# Designing a minibinder for a Holliday junction resolvase

The target is a Holliday junction resolvase from Eubacteriales, an enzyme that cuts four-way DNA junctions. The site combines a largely hydrophobic strand surface with neighboring helices and polar loops.

Target sequence: MARTNYQRGYEIERKIVHQLTDQGYLVLRSAGSHSKIDVLGISKQRIVAVQSKRTKKFTPSVYKKEIQQIQEILQEYELGEKIDFEFWVWVDREGFRKWKVTDEVVKEVA

The binder has 75 residues and meets this site through helix 1, helix 3 and a loop.

Starting design: NEEFAMRVAEIQFELAIVIEENYIDGGNSEIAQKAARKAISQVEDVIDSISEDDEDYDDYKESLSTMKKILKMLQ

The two are predicted to dock like this:
């Protein structure tokens, strides 16, 4: 039986929560279906805000709108010095691919 | 609806910044505890202003529950 988009999104967010928790973050899941950030992780070293997507096949050019939305949050709240914003894509059978997003730079990270 | 989601996100960002700035191993900060209590009250106000039928109601309740767990950890 096919899962709903909400159930599939929740599963990916749970994976992010587990990964960040295993790395020692205090983790807050985002509120509301209209929030542009899915998970917020807090540690001594940094705060990371993660927006995520899931795909069967990775095509990097399809996420321009999502990246722009993250950049708008960075600019509106002036958060770039205090919070690391990341975009994570779960690629089925392959795992997460992750990018750091700033006002000027989008760079894949480990 | 979108306005409330962004408000809760702002509350979360502000709380995270205070916790990170006052983060201590094996202890807690009165500043971080105060910020967590403020964030809880602010999210409670959002929840009180919407219907239980709102599509985001359960998500806001989950955010509130997490903030309460964080406050307990800070105590």
């Amino acid at each position: 039986m096919a899962r709903t988009n909400y159930q599939r999104g929740y599963e990916i967010e749970r994976k992010i929560v587990h990964q960040l928790t295993d790395q020692g973050y205090l983790v807050l899941r985002s509120a509301g279906s209209h929030s542009k950030i899915d998970v917020l992780g807090i540690s001594k070293q940094r705060i990371v805000a993660v927006q995520s997507k899931r795909t069967k096949k990775f095509t990097p050019s399809v996420y321009k709108k999502e990246i722009q939305q993250i950049q708008e949050i960075l600019q509106e709240y002036e958060l770039g010095e205090k919070i690391d914003f990341e975009f994570w894509v779960w690629v089925d059978r392959e795992g997460f691919r992750k990018w750091k997003v700033t006002d000027e730079v989008v760079k894949e990270v480990a | 609806n979108e306005e409330f989601a962004m408000r809760v996100a702002e509350i979360q960002f502000e709380l995270a910044i205070v916790i990170e700035e006052n983060y201590i191993d094996g202890g807690n900060s009165e500043i971080a505890q105060k910020a967590a209590r403020k964030a809880i009250s602010q999210v409670e106000d959002v929840i009180d202003s919407i219907s239980e039928d709102d599509e985001d109601y359960d998500d806001y309740k989950e955010s509130l529950s997490t903030m309460k767990k964080i406050l307990k950890m800070l105590q």

All structures and outcomes here come from computed models of the complex, not from measurements. Each variant is built on and compared with the reference, the best design so far. Substitutions always refer to the binder.

## Helix 1 and the hydrophobic surface

What does I17P+D25N do to the starting design?

Result: Predicted affinity falls. In helix 1, I17 touches target I47, K82 and I83, whereas proline keeps only I47 and may distort the helix. N25 also gives up a salt bridge to target K44, so either substitution could be responsible.

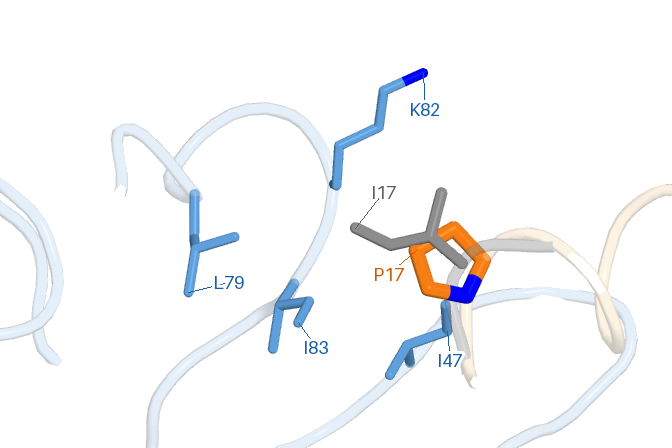
I17P beside target I47, L79, K82 and I83, with the old side chain gray, the new one orange and target residues blue. Only one of the repeated predictions is pictured each time, with dashes for its possible hydrogen bonds; some don't hold up in repeat predictions, and the text doesn't count them.

How does F13V+E20Y compare?

Result: It comes out ahead in the prediction and becomes the reference. F13 fills a hydrophobic pocket including target I37, L40, Y77 and F85, of which valine reaches only L40. Meanwhile, Y20 extends its position's contacts from target I47 to I42, Q45 and R46. This pair alone cannot assign the credit.

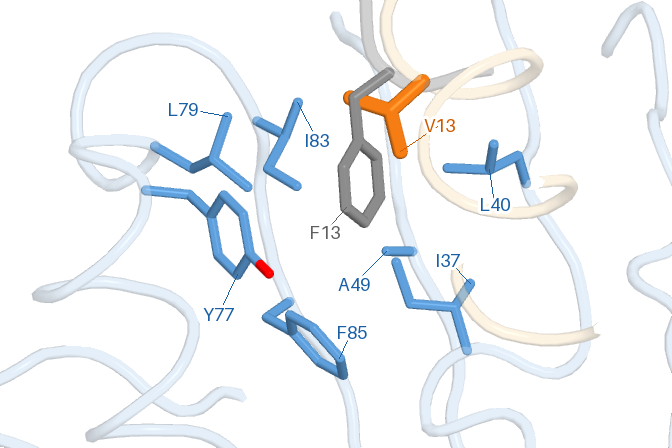
F13V among target I37, L40, Y77 and F85.

## Helix 3 and the binder's N-terminus

What follows from E2Y+T66Q?

Result: Binding is far less likely, by the model. Y2 only grazes target H34, which E2 lies against. On helix 3, Q66 settles against target L28, but binder M67 loses that contact, perhaps because the longer glutamine displaces it.

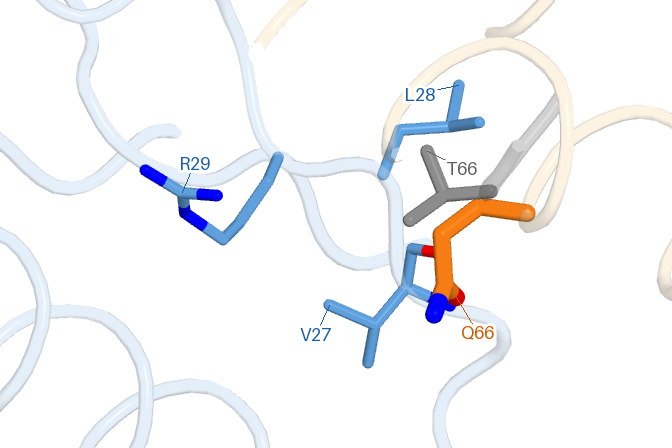
T66Q near target V27, L28 and R29.

Does N1L+D58I change anything?

Result: The pair is expected to hurt. L1 loses a glancing touch on target H34, and binder A5 leaves H34 too. I58 adds a contact from helix 3 to target Y6, a reminder that a new contact need not mean a better design.

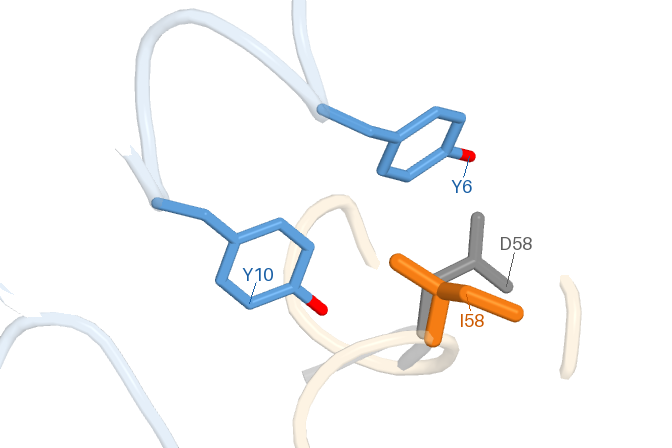
D58I near target Y6 and Y10.

What happens with M6W+I19V+D59I+S63F, spread over both helices?

Result: Predicted affinity falls sharply, and the model cannot place the binder reliably. In the reference, D59 forms a salt bridge with target R29, S63 hydrogen-bonds to that arginine's backbone, and I19 touches target I42. Hydrophobic side chains at 59 and 63 cannot supply those polar bonds, one plausible cause.

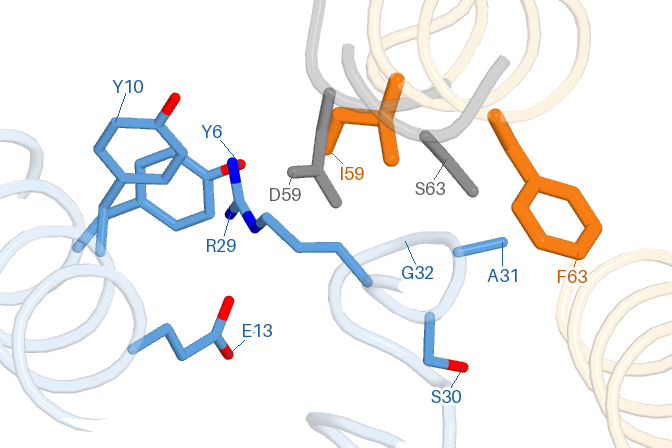
D59I+S63F near target Y6, R29, A31 and G32.

## The middle of helix 1

How does E2K+A16L+I17L+M67Q fare?

Result: It comes out far behind in the prediction, with no dependable bound arrangement. All four original residues touch the target, with A16 lying against target I42 and I47. Leucine may be too bulky there, though its effect is not isolated.

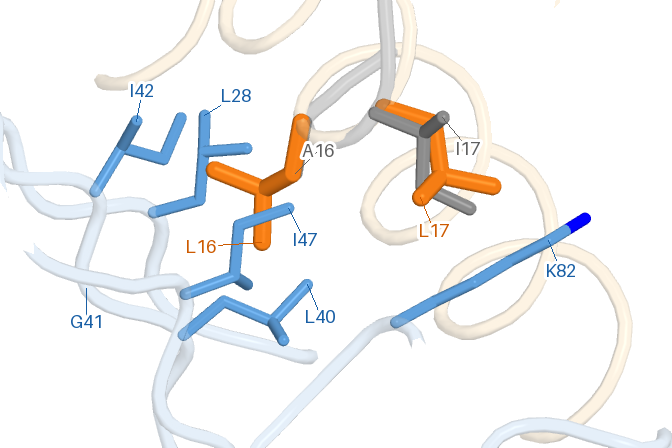
A16L+I17L laid onto the reference pose, near target L40, I42, I47 and K82.

What about A16K alone?

Result: The model makes binding much less likely and finds no convincing placement. A long, charged lysine probably cannot fit where alanine's methyl group meets the hydrophobic target residues I42 and I47.

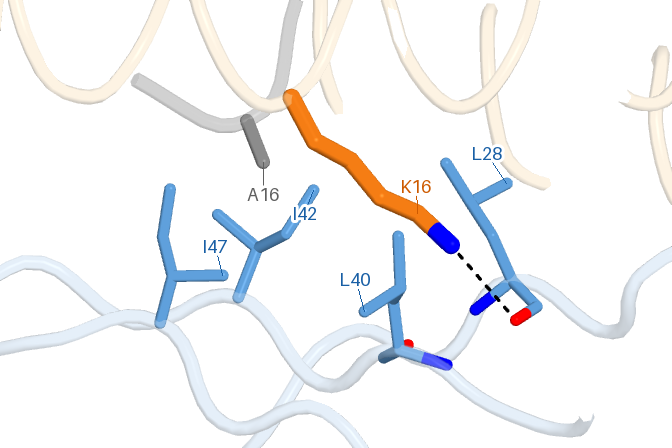
A16K among target L28, L40, I42 and I47.

What does I17W do one position along?

Result: It is expected to hurt badly. Tryptophan keeps target K82 but trades I47 for L79, while binder A5, V13 and D56 each lose an interaction. The large ring seems to disturb the fit well beyond its own position.

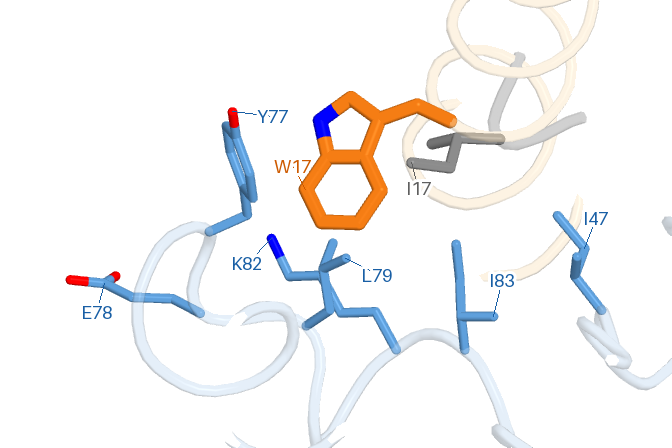
I17W beside target I47, L79 and K82.

## Contacts with the target's loops

Where does N1T+E2S+D56T+M67V rank?

Result: It lands behind the reference in the prediction. In the binder's loop, T56 loses the hydrogen bonds D56 makes to target S33. The shorter S2 and V67 no longer hold target H34 and L28, respectively, so several losses may contribute.

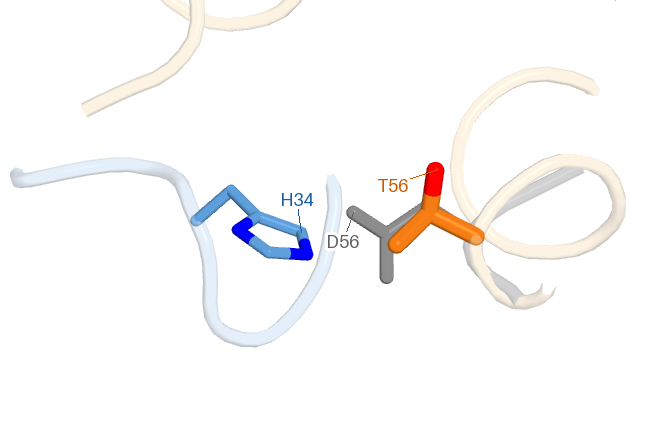
D56T near target H34, with the old binder laid onto the new pose.

What is the effect of I24S+D59I?

Result: Predicted affinity drops steeply. S24 loses touch with target K44. I59 still meets target A31 but lacks aspartate's salt bridge to R29 and hydrogen bonds to Y6 and the G32 backbone, suggesting that this polar network matters.

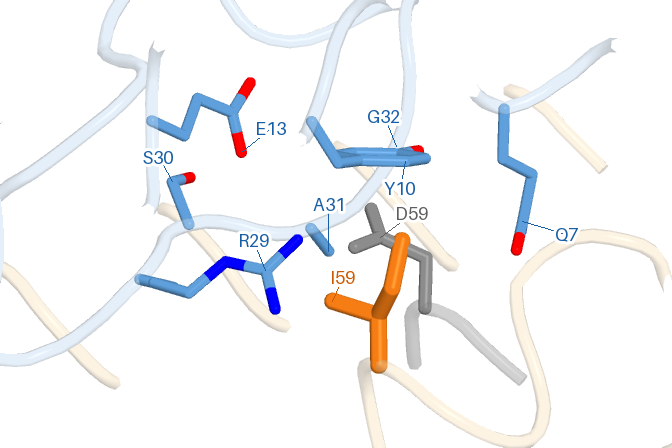
D59I near target R29, A31 and G32.

What if Y20E restores the original glutamate?

Result: Predicted affinity rises, making this the reference. The binder shifts, E20 lies against target K82, and binder V13 and I17 reach target Y77. A negative charge may suit this basic neighborhood. Only F13V now separates the reference from the start, so the earlier gain does not require Y20.

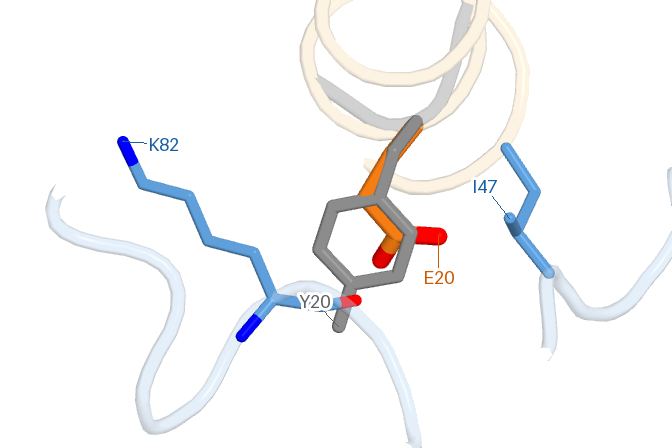
Y20E near target I47 and K82, with the old binder laid onto the new pose.

Does M6N+E21D shift the balance?

Result: The prediction is about level, and the reference stays. D21 preserves the salt bridge to target K82, so either acid appears to serve. Position 6 only brushes the target loop around H34, before and after.

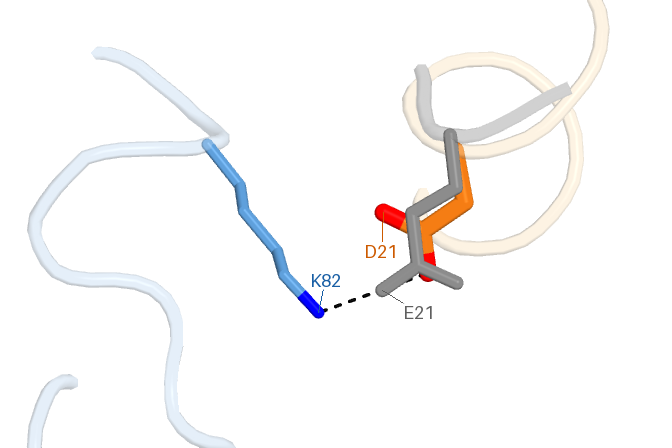
E21D beside target K82.

How does the charge reversal E20R fare?

Result: Binding becomes far less likely, by the model. Arginine hydrogen-bonds to the backbone of target K44 and Q45, but the binder shifts, taking V13 and I17 off target Y77. A positive charge probably sits poorly among target K44, R46 and K82.

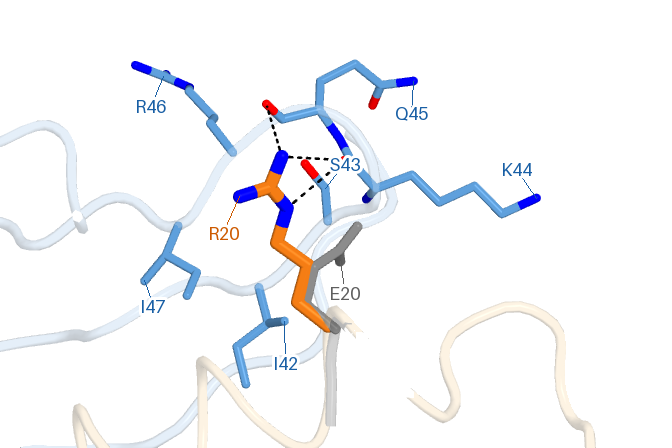
E20R near target K44, Q45, R46 and I47, with the old binder laid onto the new pose.

## The pocket and the neighboring strands

What comes of Q12M+V13L?

Result: Predicted affinity is essentially unchanged, and neither substitution is kept. M12 gives up a hydrogen bond to the backbone of target R29 for packing along L28, R29 and S30, while L13 adds target I37. Gains and losses may cancel.

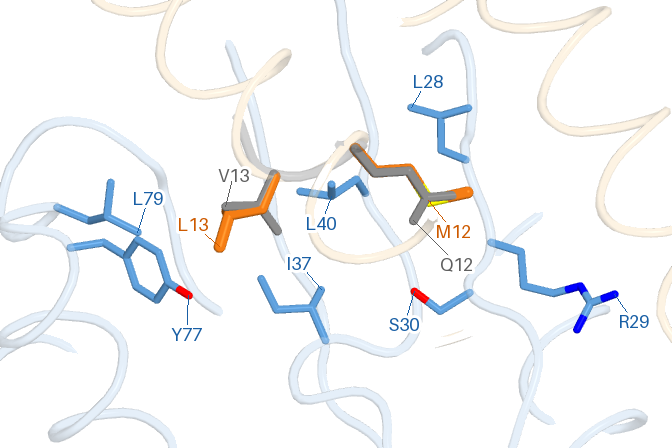
Q12M+V13L near target L28, R29, S30, I37 and Y77.

How does the model treat I24V+I70M?

Result: The variant comes out behind in the prediction. V24 loses isoleucine's contacts along target K44 to I47, M70 loses target I42, and the binder shifts. All these binder side chains are hydrophobic, so shape and reach are the likelier explanation.

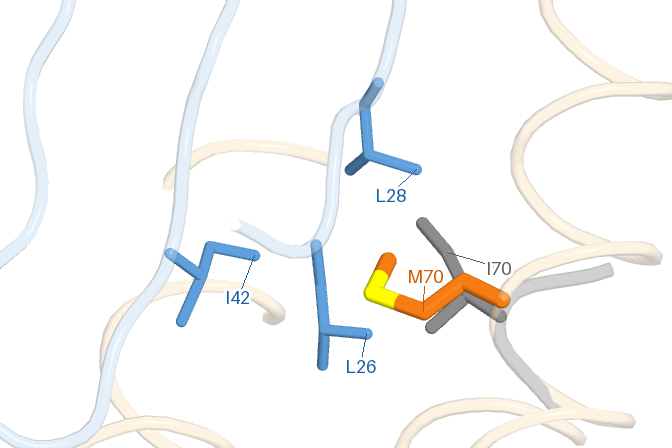
I70M near target L26, L28 and I42, with the old binder laid onto the new pose.

What does F4D+M6N+V13F+D56Y do?

Result: It is more likely to bind, by the model, and all four substitutions carry forward. Where V13 touches only target Y77, F13 also reaches I37, L40, I73 and F85. Y56 adds target G32 to its A31 contact, while positions 4 and 6 make little or no contact. Filling the pocket may help, but valine outranks phenylalanine in the starting background, so F13 cannot simply take the credit.

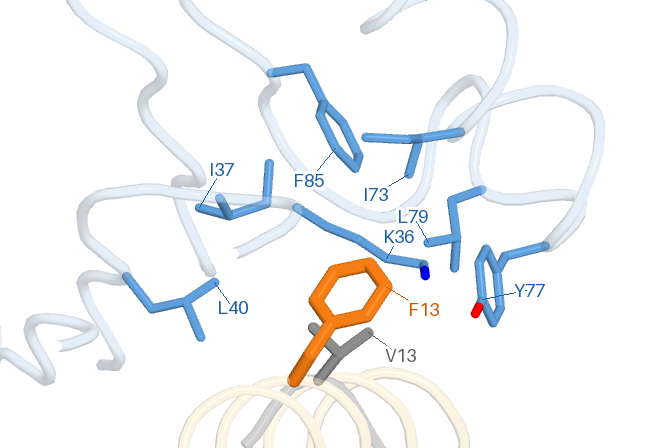
V13F among target I37, L40, I73, Y77 and F85.

Where does E2Q+T66L+K69L+M73W land?

Result: Predicted affinity falls. W73 adds target I42 and L69 keeps target L26, but Q2 loses hydrogen bonds to target S33, and L66 loses one to the backbone of target V27. Extra hydrophobic bulk apparently does not compensate.

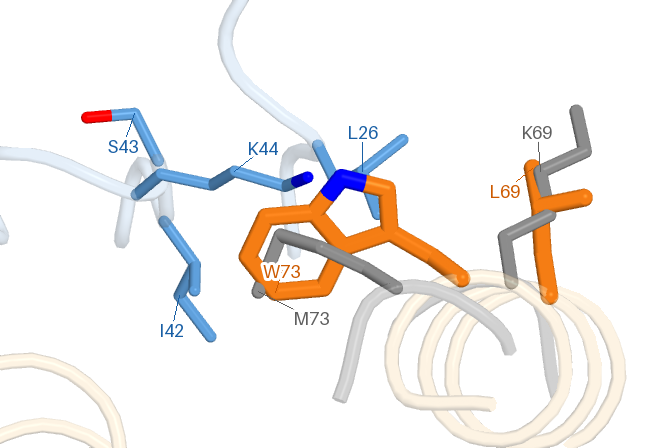
M73W+K69L near target L26, I42, S43 and K44.

What happens with A16E+Y23R?

Result: The pair is expected to hurt severely, and no reliable complex emerges. E16 would put a charge against hydrophobic target L40 and I47, while R23 would replace a tyrosine beside positively charged target K44. Either could be costly.

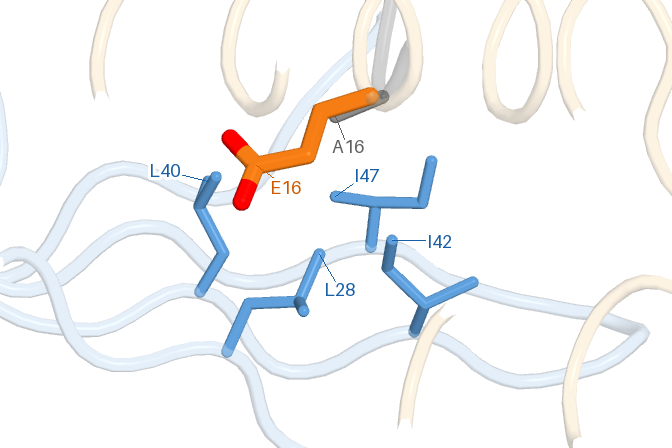
A16E laid onto the reference pose, among target L28, L40, I42 and I47.

How does F13Y+A16M+D59F+E62Q compare?

Result: It trails far behind in the prediction. Y13 hydrogen-bonds to the backbone of target K36 and I37 but loses most of the pocket, and M16 adds bulk that reaches target I83. F59 and Q62 remove salt bridges to target R29 and R14, respectively. These effects cannot be separated.

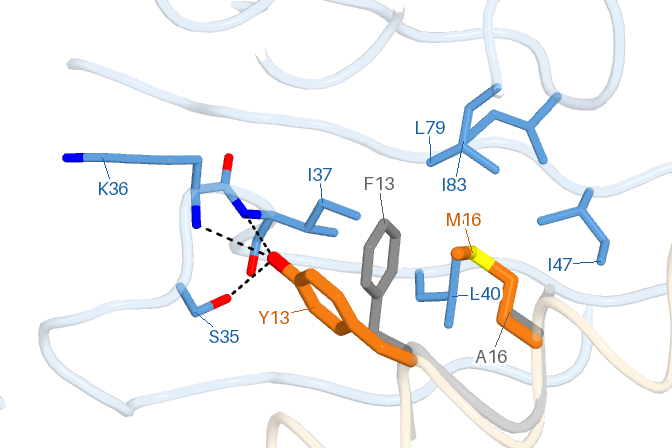
F13Y+A16M near target K36, I37, L40, I47 and I83.

## The whole interface

The best design overall is the F4D+M6N+V13F+D56Y variant, which has a confidently modeled interface and comes out far ahead of the start in the prediction. Because positions 13 and 20 return to their original residues, its net change is F4D+M6N+D56Y.

Final design: NEEDANRVAEIQFELAIVIEENYIDGGNSEIAQKAARKAISQVEDVIDSISEDDEYYDDYKESLSTMKKILKMLQ

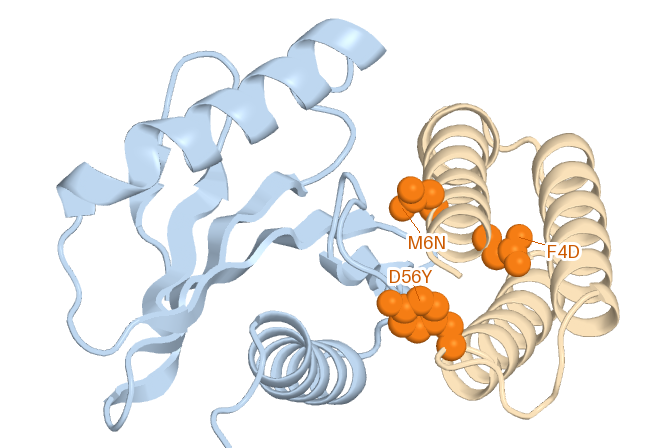
The final complex, with the target pale blue, the binder pale orange and side chains that differ from the start as orange spheres.

On helix 1, the predictions favor a small alanine at 16 against target L40 and I47, isoleucine at 17, and glutamate at 20 near target K82. Single substitutions support these choices most directly: A16K, I17W and E20R are each expected to hurt greatly. Position 13 appears to accept several nonpolar side chains, with phenylalanine filling the pocket in the best design, and position 21 tolerates either acid.

Elsewhere the evidence comes from combined substitutions and is less certain. The models favor acidic residues at binder 59 and 62 facing target R29 and R14, and hydrogen bonds from binder E2 and T66 to target S33 and V27. They also favor isoleucines at 24 and 70 along the target's strands, and tyrosine at 56 together with polar residues at 4 and 6.

The predictions argue against bulk or charge at 16, proline or a large ring at 17, positive charge at 20, and hydrophobic replacements for D59.